Researcher: The surface this nanobody covers is largely greasy, built from helix and strand residues with a few loop residues at its edge, and charged side chains are scattered through it. It belongs to an N-acetyltransferase domain-containing protein from Sphingomonadaceae. Nothing here was measured in a laboratory: the structures and the effects on binding are all computational predictions.

Target sequence: MSRTRVEIVRASPAHVGRIASRMRQVDRMECAAFGHGAKDALRRGLIESCEAWTAKIDDVPVAMFGCVTVSAIEGEGRPWFLGTDAVYRRGADMLRIGPVIIDKMLDSRRELRNLVASGNGRAIRLLERWGFTVEEGEQMIGGLAFREFWMKRDV

Starting nanobody, the first reference: QVQLQESGGGLVQPGGSLRLSCAASGSISNLLQMGWYRQAPGKQREQVATITSGGSTHYADSVKGRFTISRDNAKNTVYLQMNSLKPEDTAVYYCNALKLIGLFYVEESWGQGTQVTVSS

The predicted pose of the binder on its target:
Amino acid sequence: MSRTRVEIVRASPAHVGRIASRMRQVDRMECAAFGHGAKDALRRGLIESCEAWTAKIDDVPVAMFGCVTVSAIEGEGRPWFLGTDAVYRRGADMLRIGPVIIDKMLDSRRELRNLVASGNGRAIRLLERWGFTVEEGEQMIGGLAFREFWMKRDV
Amino acid sequence: QVQLQESGGGLVQPGGSLRLSCAASGSISNLLQMGWYRQAPGKQREQVATITSGGSTHYADSVKGRFTISRDNAKNTVYLQMNSLKPEDTAVYYCNALKLIGLFYVEESWGQGTQVTVSS
């Protein structure tokens, strides 16, 4: 049983290299489908996000995540998460922390919506446990099958 | 915005061939992918073939070996060469383009469609 805690801090450029070098293969494939290397995806996420965070275990960055607000009139956010196997070994912590982060993303938005690779089974299970709807339909983007996921704010 | 213009549809006998074209214009920087969907009467629209900006292709199982997607970068045009056509290929074919506008976020554009009819 681990005695270390998962620490959530504001994301910074200093976190990019460690996460990118250890990124899960399926997360790398999602990045590549959209034309990004792992470092470029993390830097783009950091620059474009209104909010971005880094998960650390023993002071080591193990995942970066955030939300991009689309310039649509609908108040829509595009949540993203790029992580290592280390953070996925902490499933209980992810289940505990995720709702807090999602509530924060919805504080200023009406809807969260994005894409997840059909083969990213662990991410899909977490999204469903967090209350997202994950659509059955698939779309091929960049040679990879994706499913849409979404959550709307209760009025 | 990306505008898409299809051409090349028509009536053809089983076993025949057609070549569809889709010219992209407008704000065409950062196009990630172009492709073809089709929709037969009473059926859901399905993805038929895609080609990425890097040249990678994907095909639906029902058309593999018979259809070939290709690209002319100078003309910003994609083609769908459809060989060995069958009555079940009868559908409206739609050109589709995905423009990258953010991390994991694309703007989708659609053509108005071109009818392909394979009669026997």
């Amino acid at each position: 049983m681990s005695r270390t805690r998962v620490e959530i801090v504001r994301a910074s450029p200093a976190h990019v290299g460690r996460i990118a070098s250890r990124m899960r293969q399926v997360d790398r494939m999602e990045c590549a489908a959209f034309g990004h290397g792992a470092k470029d995806a993390l830097r783009r996420g950091l620059i474009e996000s209104c909010e971005a965070w880094t998960a650390k275990i023993d002071d080591v960055p193990v995942a970066m995540f955030g939300c991009v607000t689309v310039s649509a009139i609908e108040g829509e956010g595009r949540p993203w998460f790029l992580g290592t196997d280390a953070v996925y070994r902490r499933g209980a912590d992810m289940l505990r922390i995720g709702p807090v982060i999602i509530d924060k993303m919805l504080d200023s938005r009406r809807e969260l919506r994005n894409l997840v690779a059909s083969g990213n089974g662990r991410a899909i299970r977490l999204l469903e446990r967090w209350g997202f709807t994950v659509e059955e339909g698939e779309q091929m983007i960049g040679g990879l099958a994706f499913r849409e996921f979404w959550m709307k704010r209760d009025v | 915005q990306v505008q898409l213009q299809e051409s090349g549809g028509g009536l053809v006998q089983p076993g025949g061939s057609l070549r569809l074209s889709c010219a992209a214009s407008g704000s065409i920087s950062n196009l990630l992918q172009m492709g073809w969907y089709r929709q037969a009467p009473g059926k859901q629209r399905e993805q038929v073939a895609t080609i990425t900006s890097g040249g990678s292709t994907h095909y639906a199982d029902s058309v593999k070996g018979r259809f070939t997607i290709s690209r002319d970068n100078a003309k910003n045009t994609v083609y769908l060469q459809m060989n060995s056509l069958k009555p079940e290929d009868t559908a409206v074919y739609y050109c589709n383009a995905l423009k990258l506008i953010g991390l994991f976020y694309v703007e989708e554009s659609w053509g108005q469609g071109t009818q392909v009819t394979v009669s026997s």

Numbering runs sequentially along each chain as shown. What holds the starting design in place?

Modeller: Mostly CDR3, in the model. The binder's Leu100, Phe104 and Val106 rest on the target's Phe34, and Phe104 also reaches the target's Glu30, Cys31, Trp80 and Leu82. The binder's Leu103 sits against the target's Ala41 and Trp80, Tyr105 against Val70 and Arg78, and Leu98 against Ile141. At the other edge, the binder's Gln33 and Gln47 hydrogen-bond to backbone on the target's 140–142 stretch, where His58 also packs on Met140.

Researcher: Start in CDR1. Does the p.Gln33Phe variant bind the target more tightly than the reference does?

Modeller: No, it is predicted to bind far less tightly, so the reference stands. In the reference, the side chain of Gln33 hydrogen-bonds to the backbone of the target's Met140 and Gly142. Phenylalanine has no polar group to replace those bonds, which probably contributes to the loss. The model gives no dependable placement for the new ring.

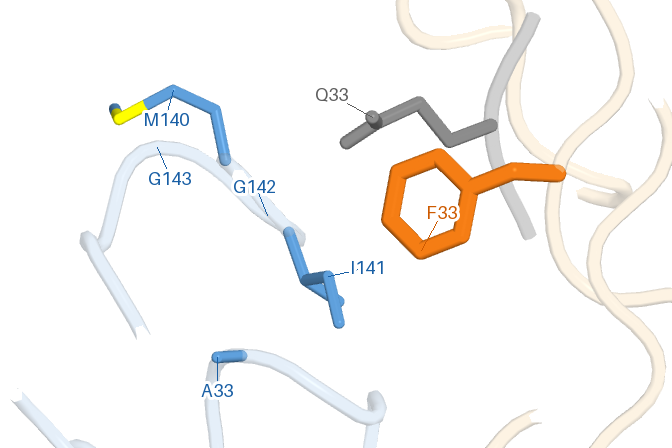
Binder change p.Gln33Phe, old side chain gray and new one orange, near the target's Met140, Ile141 and Gly142 in blue. Throughout, dashed lines are the polar contacts of just the one model drawn; only those that persist from model to model count as bonds in the text.

Researcher: Now four changes in CDR3: p.Leu98Met/Ile101Phe/Leu103Ile/Phe104Leu. Would you expect them to help this binder engage the target?

Modeller: No, together they should hinder engagement severely, and none is kept. The reference has Leu98 on the target's Ile141, Leu103 on Ala41 and Trp80, and Phe104 across Glu30, Cys31, Phe34, Trp80 and Leu82; Ile101 has no steady contact. The variant's pose is too uncertain to read. Swapping Phe104 for leucine removes an aromatic ring from a broad contact, a plausible part of the problem, but the four effects can't be separated.

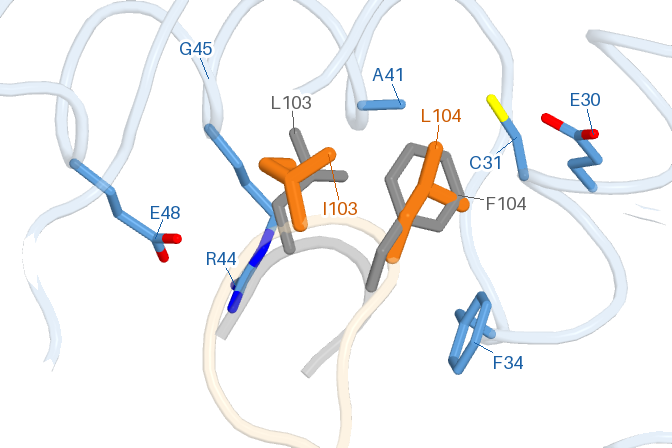
Binder changes p.Leu103Ile and p.Phe104Leu, near the target's Phe34, Ala41, Arg44 and Glu48.

Researcher: Estimate whether p.Phe104Gln/Tyr105Leu, two neighbours in CDR3, improves, impairs or maintains binding.

Modeller: It likely impairs binding, by a large margin, and the reference is unchanged. Phe104 covers that greasy patch around the target's Phe34, while Tyr105 packs on the target's Val70 and Arg78. Glutamine is polar and poorly matched to the patch, so it may be the costlier change, though the pair was only modelled together. Neither new side chain can be placed reliably.

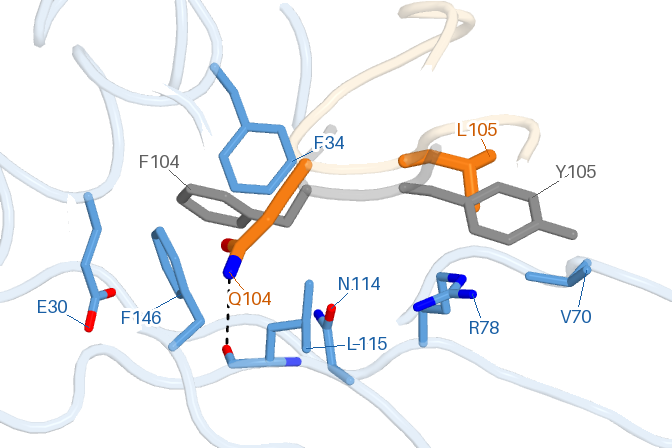
Binder changes p.Phe104Gln and p.Tyr105Leu, near the target's Phe34, Val70, Arg78 and Asn114.

Researcher: Does p.Leu100Trp, also in CDR3, give this binder better affinity for the target than the reference has?

Modeller: No, much poorer affinity is predicted, and Leu100 stays. In the reference it packs on the target's Phe34. Tryptophan is greasy too, so polarity is not the issue; its extra bulk may simply not fit. That remains a guess, because the variant has no trustworthy pose.

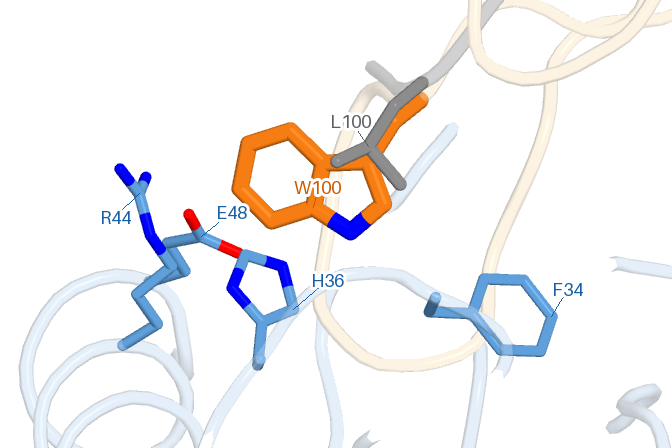
Binder change p.Leu100Trp, near the target's Phe34, His36, Arg44 and Glu48.

Researcher: Back to CDR1. Is p.Leu32Lys likely to be harmful to binding?

Modeller: Yes, likely very harmful, so leucine remains. Leu32 lies against the target's Phe34 in the reference. Lysine brings a positive charge to a greasy contact, which is the likeliest reason for the drop. Where the lysine ends up is unclear from the model.

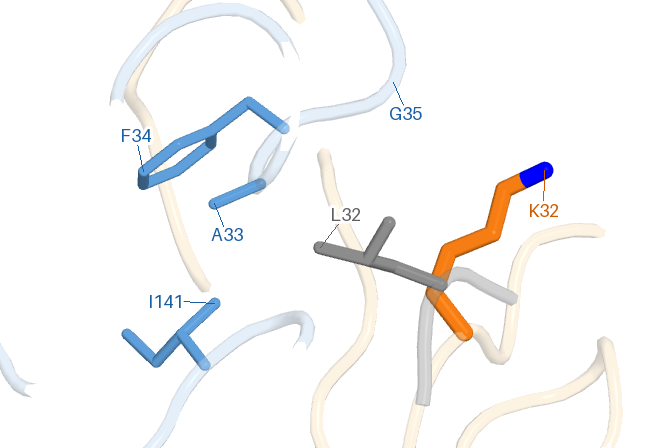
Binder change p.Leu32Lys, near the target's Ala33, Phe34 and Ile141.

Researcher: Quick sanity check on p.Leu100His/Ile101Leu/Phe104Ser/Tyr105Lys in CDR3: gain, loss or wash?

Modeller: A predicted loss, and a heavy one; all four are dropped. Leu100 and Phe104 both cover the target's Phe34, and Tyr105 packs on Val70 and Arg78. Three of the replacements are more polar than what they replace, and lysine also puts a positive charge near the target's positive Arg78. Either could hurt, but the set doesn't show which does, and its interface can't be modelled with confidence.

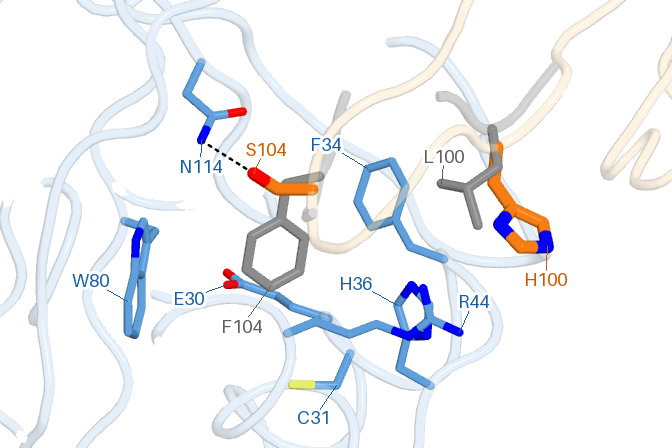
Binder changes p.Leu100His and p.Phe104Ser, near the target's Glu30, Phe34, Trp80 and Asn114.

Researcher: At the far end of CDR3, does the p.Glu108Gln variant bind more tightly than the reference does?

Modeller: Yes, it is predicted to bind more tightly, and Gln108 joins the reference. The contacts don't explain why: Glu108 hydrogen-bonds to the target's Gln139, whereas Gln108 only grazes that residue. The change does remove a negative charge, which may matter beyond this one contact.

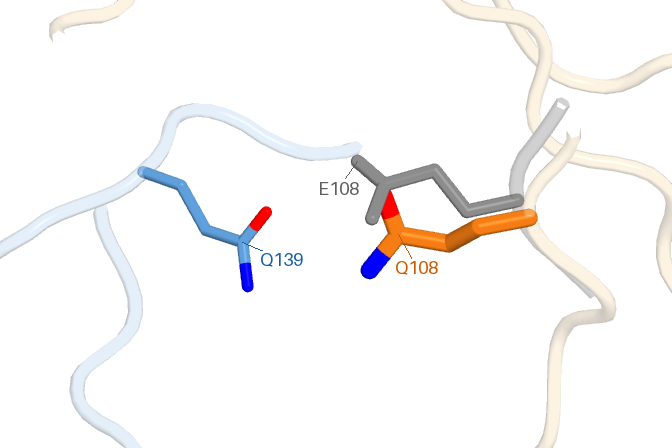
Binder change p.Glu108Gln, near the target's Gln139.

Researcher: With Gln108 in place, would you expect p.Leu98Ile/Leu100Ile/Phe104His/Tyr105Phe to help the binder engage the target?

Modeller: No, the set should hinder engagement, so the reference keeps its four residues. Ile98 still packs on the target's Ile141, but Ile100 makes only slight contact with Phe34. His104 keeps Cys31, Phe34 and Leu82 while losing Glu30 and Trp80, and Phe105 keeps Arg78 but not Val70. The thinner packing probably outweighs a new hydrogen bond from Gln108 to the target's Gln139. No single change can be blamed.

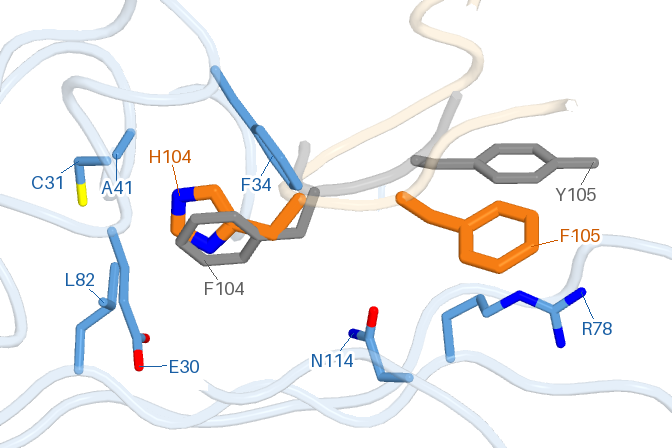
Binder changes p.Phe104His and p.Tyr105Phe, near the target's Glu30, Phe34, Arg78 and Leu82.

Researcher: Estimate whether p.Leu103Phe, in the middle of CDR3, improves, impairs or maintains binding.

Modeller: It likely impairs binding, and Leu103 is retained. That is not obvious locally, since Phe103 adds the target's His36, Arg44, Gly45 and Glu48 to the Ala41 and Trp80 that leucine already touches. Elsewhere, though, the binder's Tyr37 loses its hydrogen bond to the target's Gln139, and Phe104 loses Cys31 and Leu82. Those losses may offset the larger ring's gains.

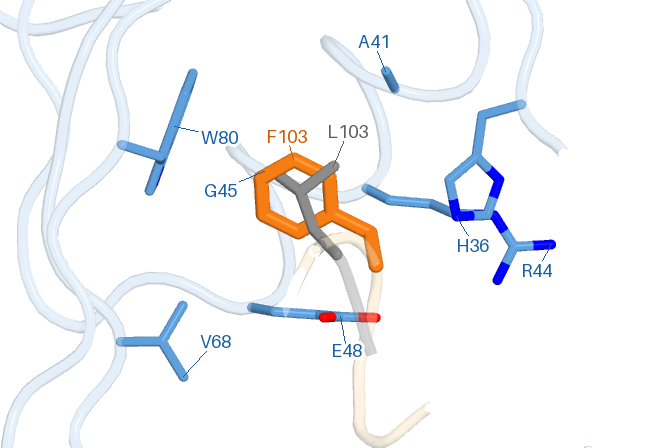
Binder change p.Leu103Phe, near the target's His36, Ala41, Arg44 and Trp80.

Researcher: Does p.Gln33Met/Thr50Leu/His58Met/Phe104Ile, spread over all three CDRs, give better affinity than the reference has?

Modeller: No, far poorer affinity is predicted, and nothing is carried over. The set removes Gln33's hydrogen bonds to the target's backbone and Phe104's aromatic ring, and it also replaces His58, which packs on the target's Met140. Thr50 touches that methionine only lightly. Methionine at 33 cannot replace glutamine's hydrogen bonds, one likely contributor among four entangled changes. The new contacts can't be resolved.

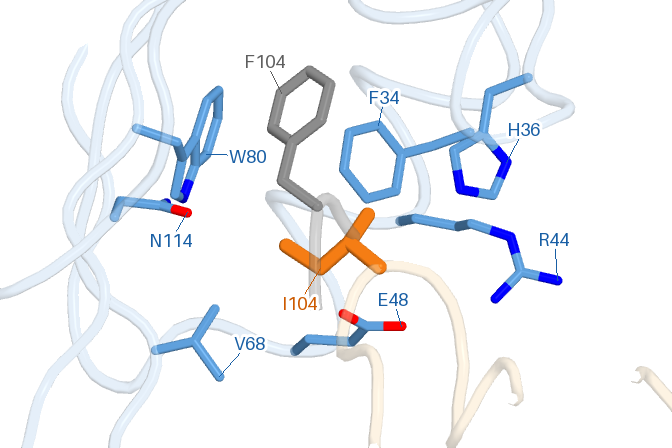
Binder change p.Phe104Ile, with the variant laid onto the earlier design's pose, near the target's Phe34, Trp80 and Asn114.

Researcher: Is p.Tyr105Gly in CDR3 likely to be harmful to binding?

Modeller: No, likely beneficial, and Gly105 enters the reference. Tyrosine's packing on the target's Val70 and Arg78 shrinks to faint contact with Phe34, Arg78 and Asn114, and the binder's Thr52 lets go of Gly142. In exchange, the binder's Ile101 now packs on Val70. Removing the bulky side chain may make room for that, although the contact list alone would not predict a gain.

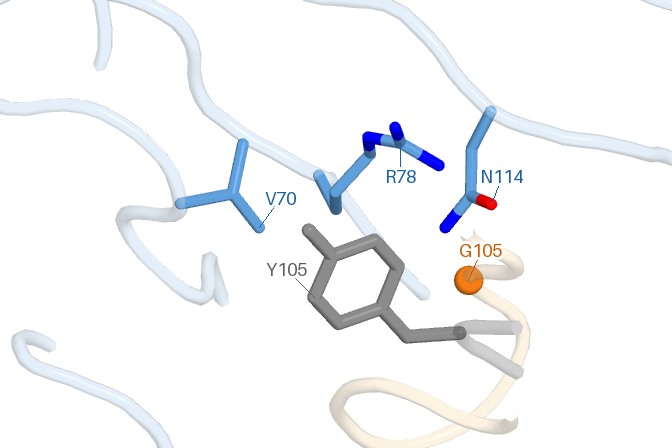
Binder change p.Tyr105Gly, near the target's Val70, Arg78 and Asn114.

Researcher: The neighbourhood has changed, so p.Leu103Phe again, this time beside Gly105: gain, loss or wash?

Modeller: Still a predicted loss, and leucine stays. Phe103 again gathers more of the target, namely His36, Arg44 and Gly45 besides Ala41 and Trp80, with backbone hydrogen bonds to His36 and Glu48. The binder's Gln47 also picks up Gln139. Nothing in these contacts accounts for the worse result.

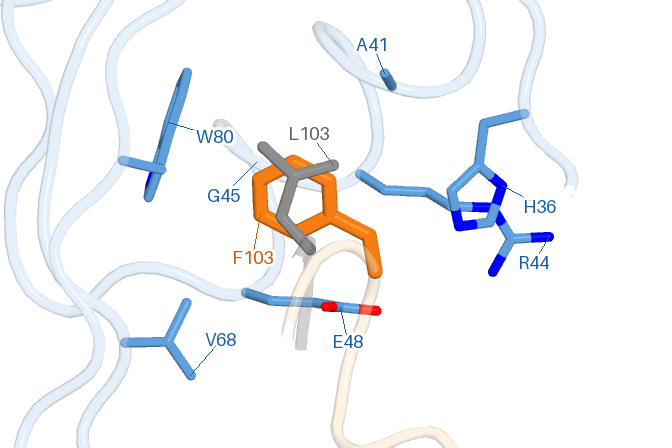
Binder change p.Leu103Phe beside Gly105, near the target's His36, Ala41, Glu48 and Trp80.

Researcher: Now p.Gly54Asp/Ile101Ser/Leu103Phe/Phe104Tyr, one change in CDR2 and three in CDR3. Does this variant bind more tightly than the reference does?

Modeller: Yes, tighter binding is predicted, and all four changes are carried forward. Ser101 trades Ile101's packing on the target's Val70 for a hydrogen bond to Arg78. Phe103 makes its wide set of contacts, from His36 to Trp80. Tyr104 gives up Cys31, Trp80 and Leu82 but keeps Phe34 and gains a hydrogen bond to Glu30, while its backbone bonds to Asn114. Asp54 has no steady contact. The added polar pairings may help, but credit belongs to the group.

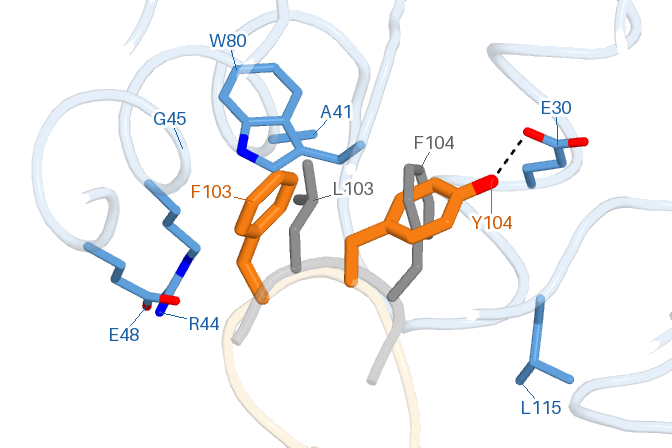
Binder changes p.Leu103Phe and p.Phe104Tyr, near the target's Glu30, Ala41, Arg44 and Trp80.

Researcher: From that reference, would you expect p.Leu32Ile/Leu100Thr/Tyr104Met/Gly105Pro to help?

Modeller: No, it should hinder engagement badly, so the reference is untouched. Ile32 packs on the target's Phe34 and Pro105 on Arg78, but Thr100 barely meets Phe34. Met104 loses Tyr104's contacts with Glu30 and Phe34, leaving a brush with Asn114. Ser101's bond to Arg78 and Val106's packing on Ile141 go too. Methionine lacks the hydroxyl that tyrosine offers, a probable factor, though the four changes stay entangled.

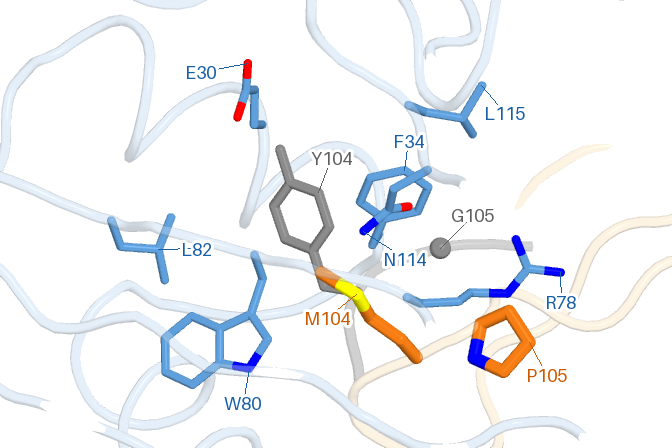
Binder changes p.Tyr104Met and p.Gly105Pro, near the target's Glu30, Phe34, Arg78 and Asn114.

Researcher: Estimate whether p.Leu32Ile/His58Tyr, in CDR1 and CDR2, improves, impairs or maintains binding.

Modeller: It likely improves binding, and both changes join the reference. Ile32, like Leu32, touches the target only lightly, at Ala33, Phe34 and now Ile141. Tyr58 packs on Met140, as His58 did. Tyrosine's larger aromatic ring may suit that methionine better, but the pair doesn't reveal which change matters.

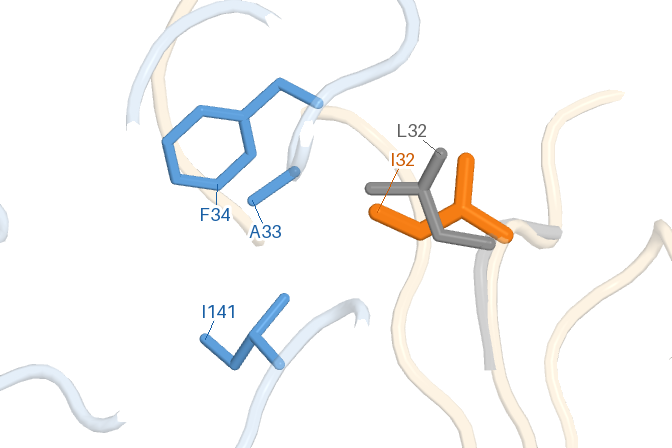
Binder change p.Leu32Ile, near the target's Ala33, Phe34 and Ile141.

Researcher: Does p.Tyr58Asn, in CDR2, give better affinity than the reference has?

Modeller: No, poorer affinity is predicted, so Tyr58 stays. Tyrosine packs on the target's Met140, while asparagine scarcely reaches it. A small polar side chain is likely a weak partner for methionine, and here the change stands alone.

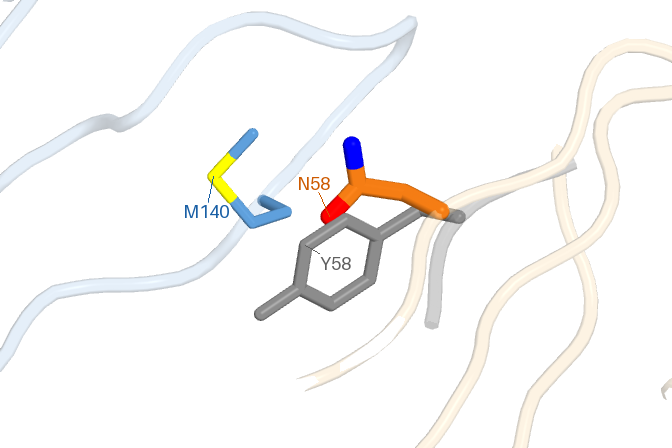
Binder change p.Tyr58Asn, near the target's Met140.

Researcher: Is p.Ser101Asn, in CDR3, likely to be harmful to binding?

Modeller: Yes, likely harmful, and serine is kept. Ser101's hydrogen bond to the target's Arg78 fades to marginal contact. Nearby, Phe103 gains Glu48 but loses His36 and Val68, and Tyr104's backbone bond to Asn114 disappears. Asparagine is polar as well, so its larger size may be what disturbs the fit.

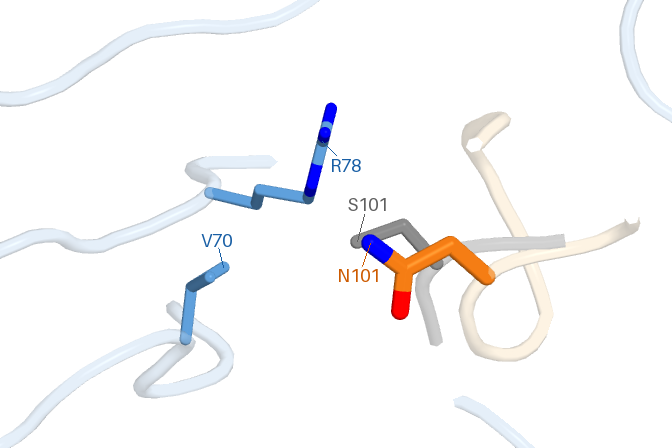
Binder change p.Ser101Asn, near the target's Val70 and Arg78.

Researcher: And p.Ser101Tyr at the same position: gain, loss or wash?

Modeller: A predicted loss, leaving Ser101 in place. Tyr101 packs on the target's Val70 and hydrogen-bonds to its backbone, and Val106's backbone bonds to Arg78. What goes is the serine's own bond to Arg78, which asparagine lost too. That shared loss may explain both results.

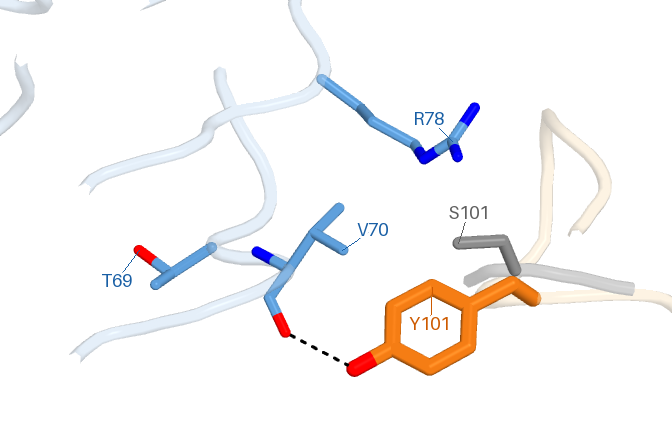
Binder change p.Ser101Tyr, near the target's Thr69, Val70 and Arg78.

Researcher: Which design is the overall best, and what does it carry?

Modeller: The reference that includes Ile32 and Tyr58, predicted to bind far better than the start. Its eight changes are p.Leu32Ile/Gly54Asp/His58Tyr/Ile101Ser/Leu103Phe/Phe104Tyr/Tyr105Gly/Glu108Gln.

Final nanobody: QVQLQESGGGLVQPGGSLRLSCAASGSISNLIQMGWYRQAPGKQREQVATITSDGSTYYADSVKGRFTISRDNAKNTVYLQMNSLKPEDTAVYYCNALKLSGFYGVEQSWGQGTQVTVSS

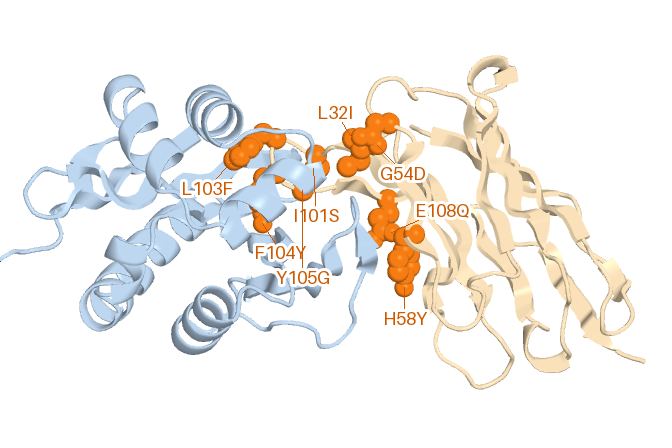
The whole final complex, target pale blue and binder pale orange, with the side chains that differ from the start as orange spheres.

Researcher: So what does this target want from a binder?

Modeller: The predictions favor a CDR3 that is greasy at its core and polar at chosen points. Binder position 100 should stay leucine, facing the target's Phe34: tryptophan alone fares far worse, and histidine, isoleucine and threonine appear only in losing sets. Leu98 on Ile141 is also best left alone, on weaker evidence.

Position 104 favors an aromatic side chain that can also hydrogen-bond. Tyrosine meets both Phe34 and Glu30, though it was never tested alone. Phe103 covers the ground from His36 to Trp80, yet loses twice on its own and succeeds only alongside other changes, so it depends on context. At 101, a small serine facing Arg78 beats asparagine and tyrosine. At 105, glycine beats tyrosine, and at 108, neutral glutamine beats glutamate.

Outside CDR3, keep Gln33 for its hydrogen bonds to the backbone of Met140 and Gly142, and an aromatic residue at 58 for Met140. Position 32 should be greasy and uncharged. Above all, avoid lysine at 32, extra bulk at 100, and side chains at 33 that cannot hydrogen-bond.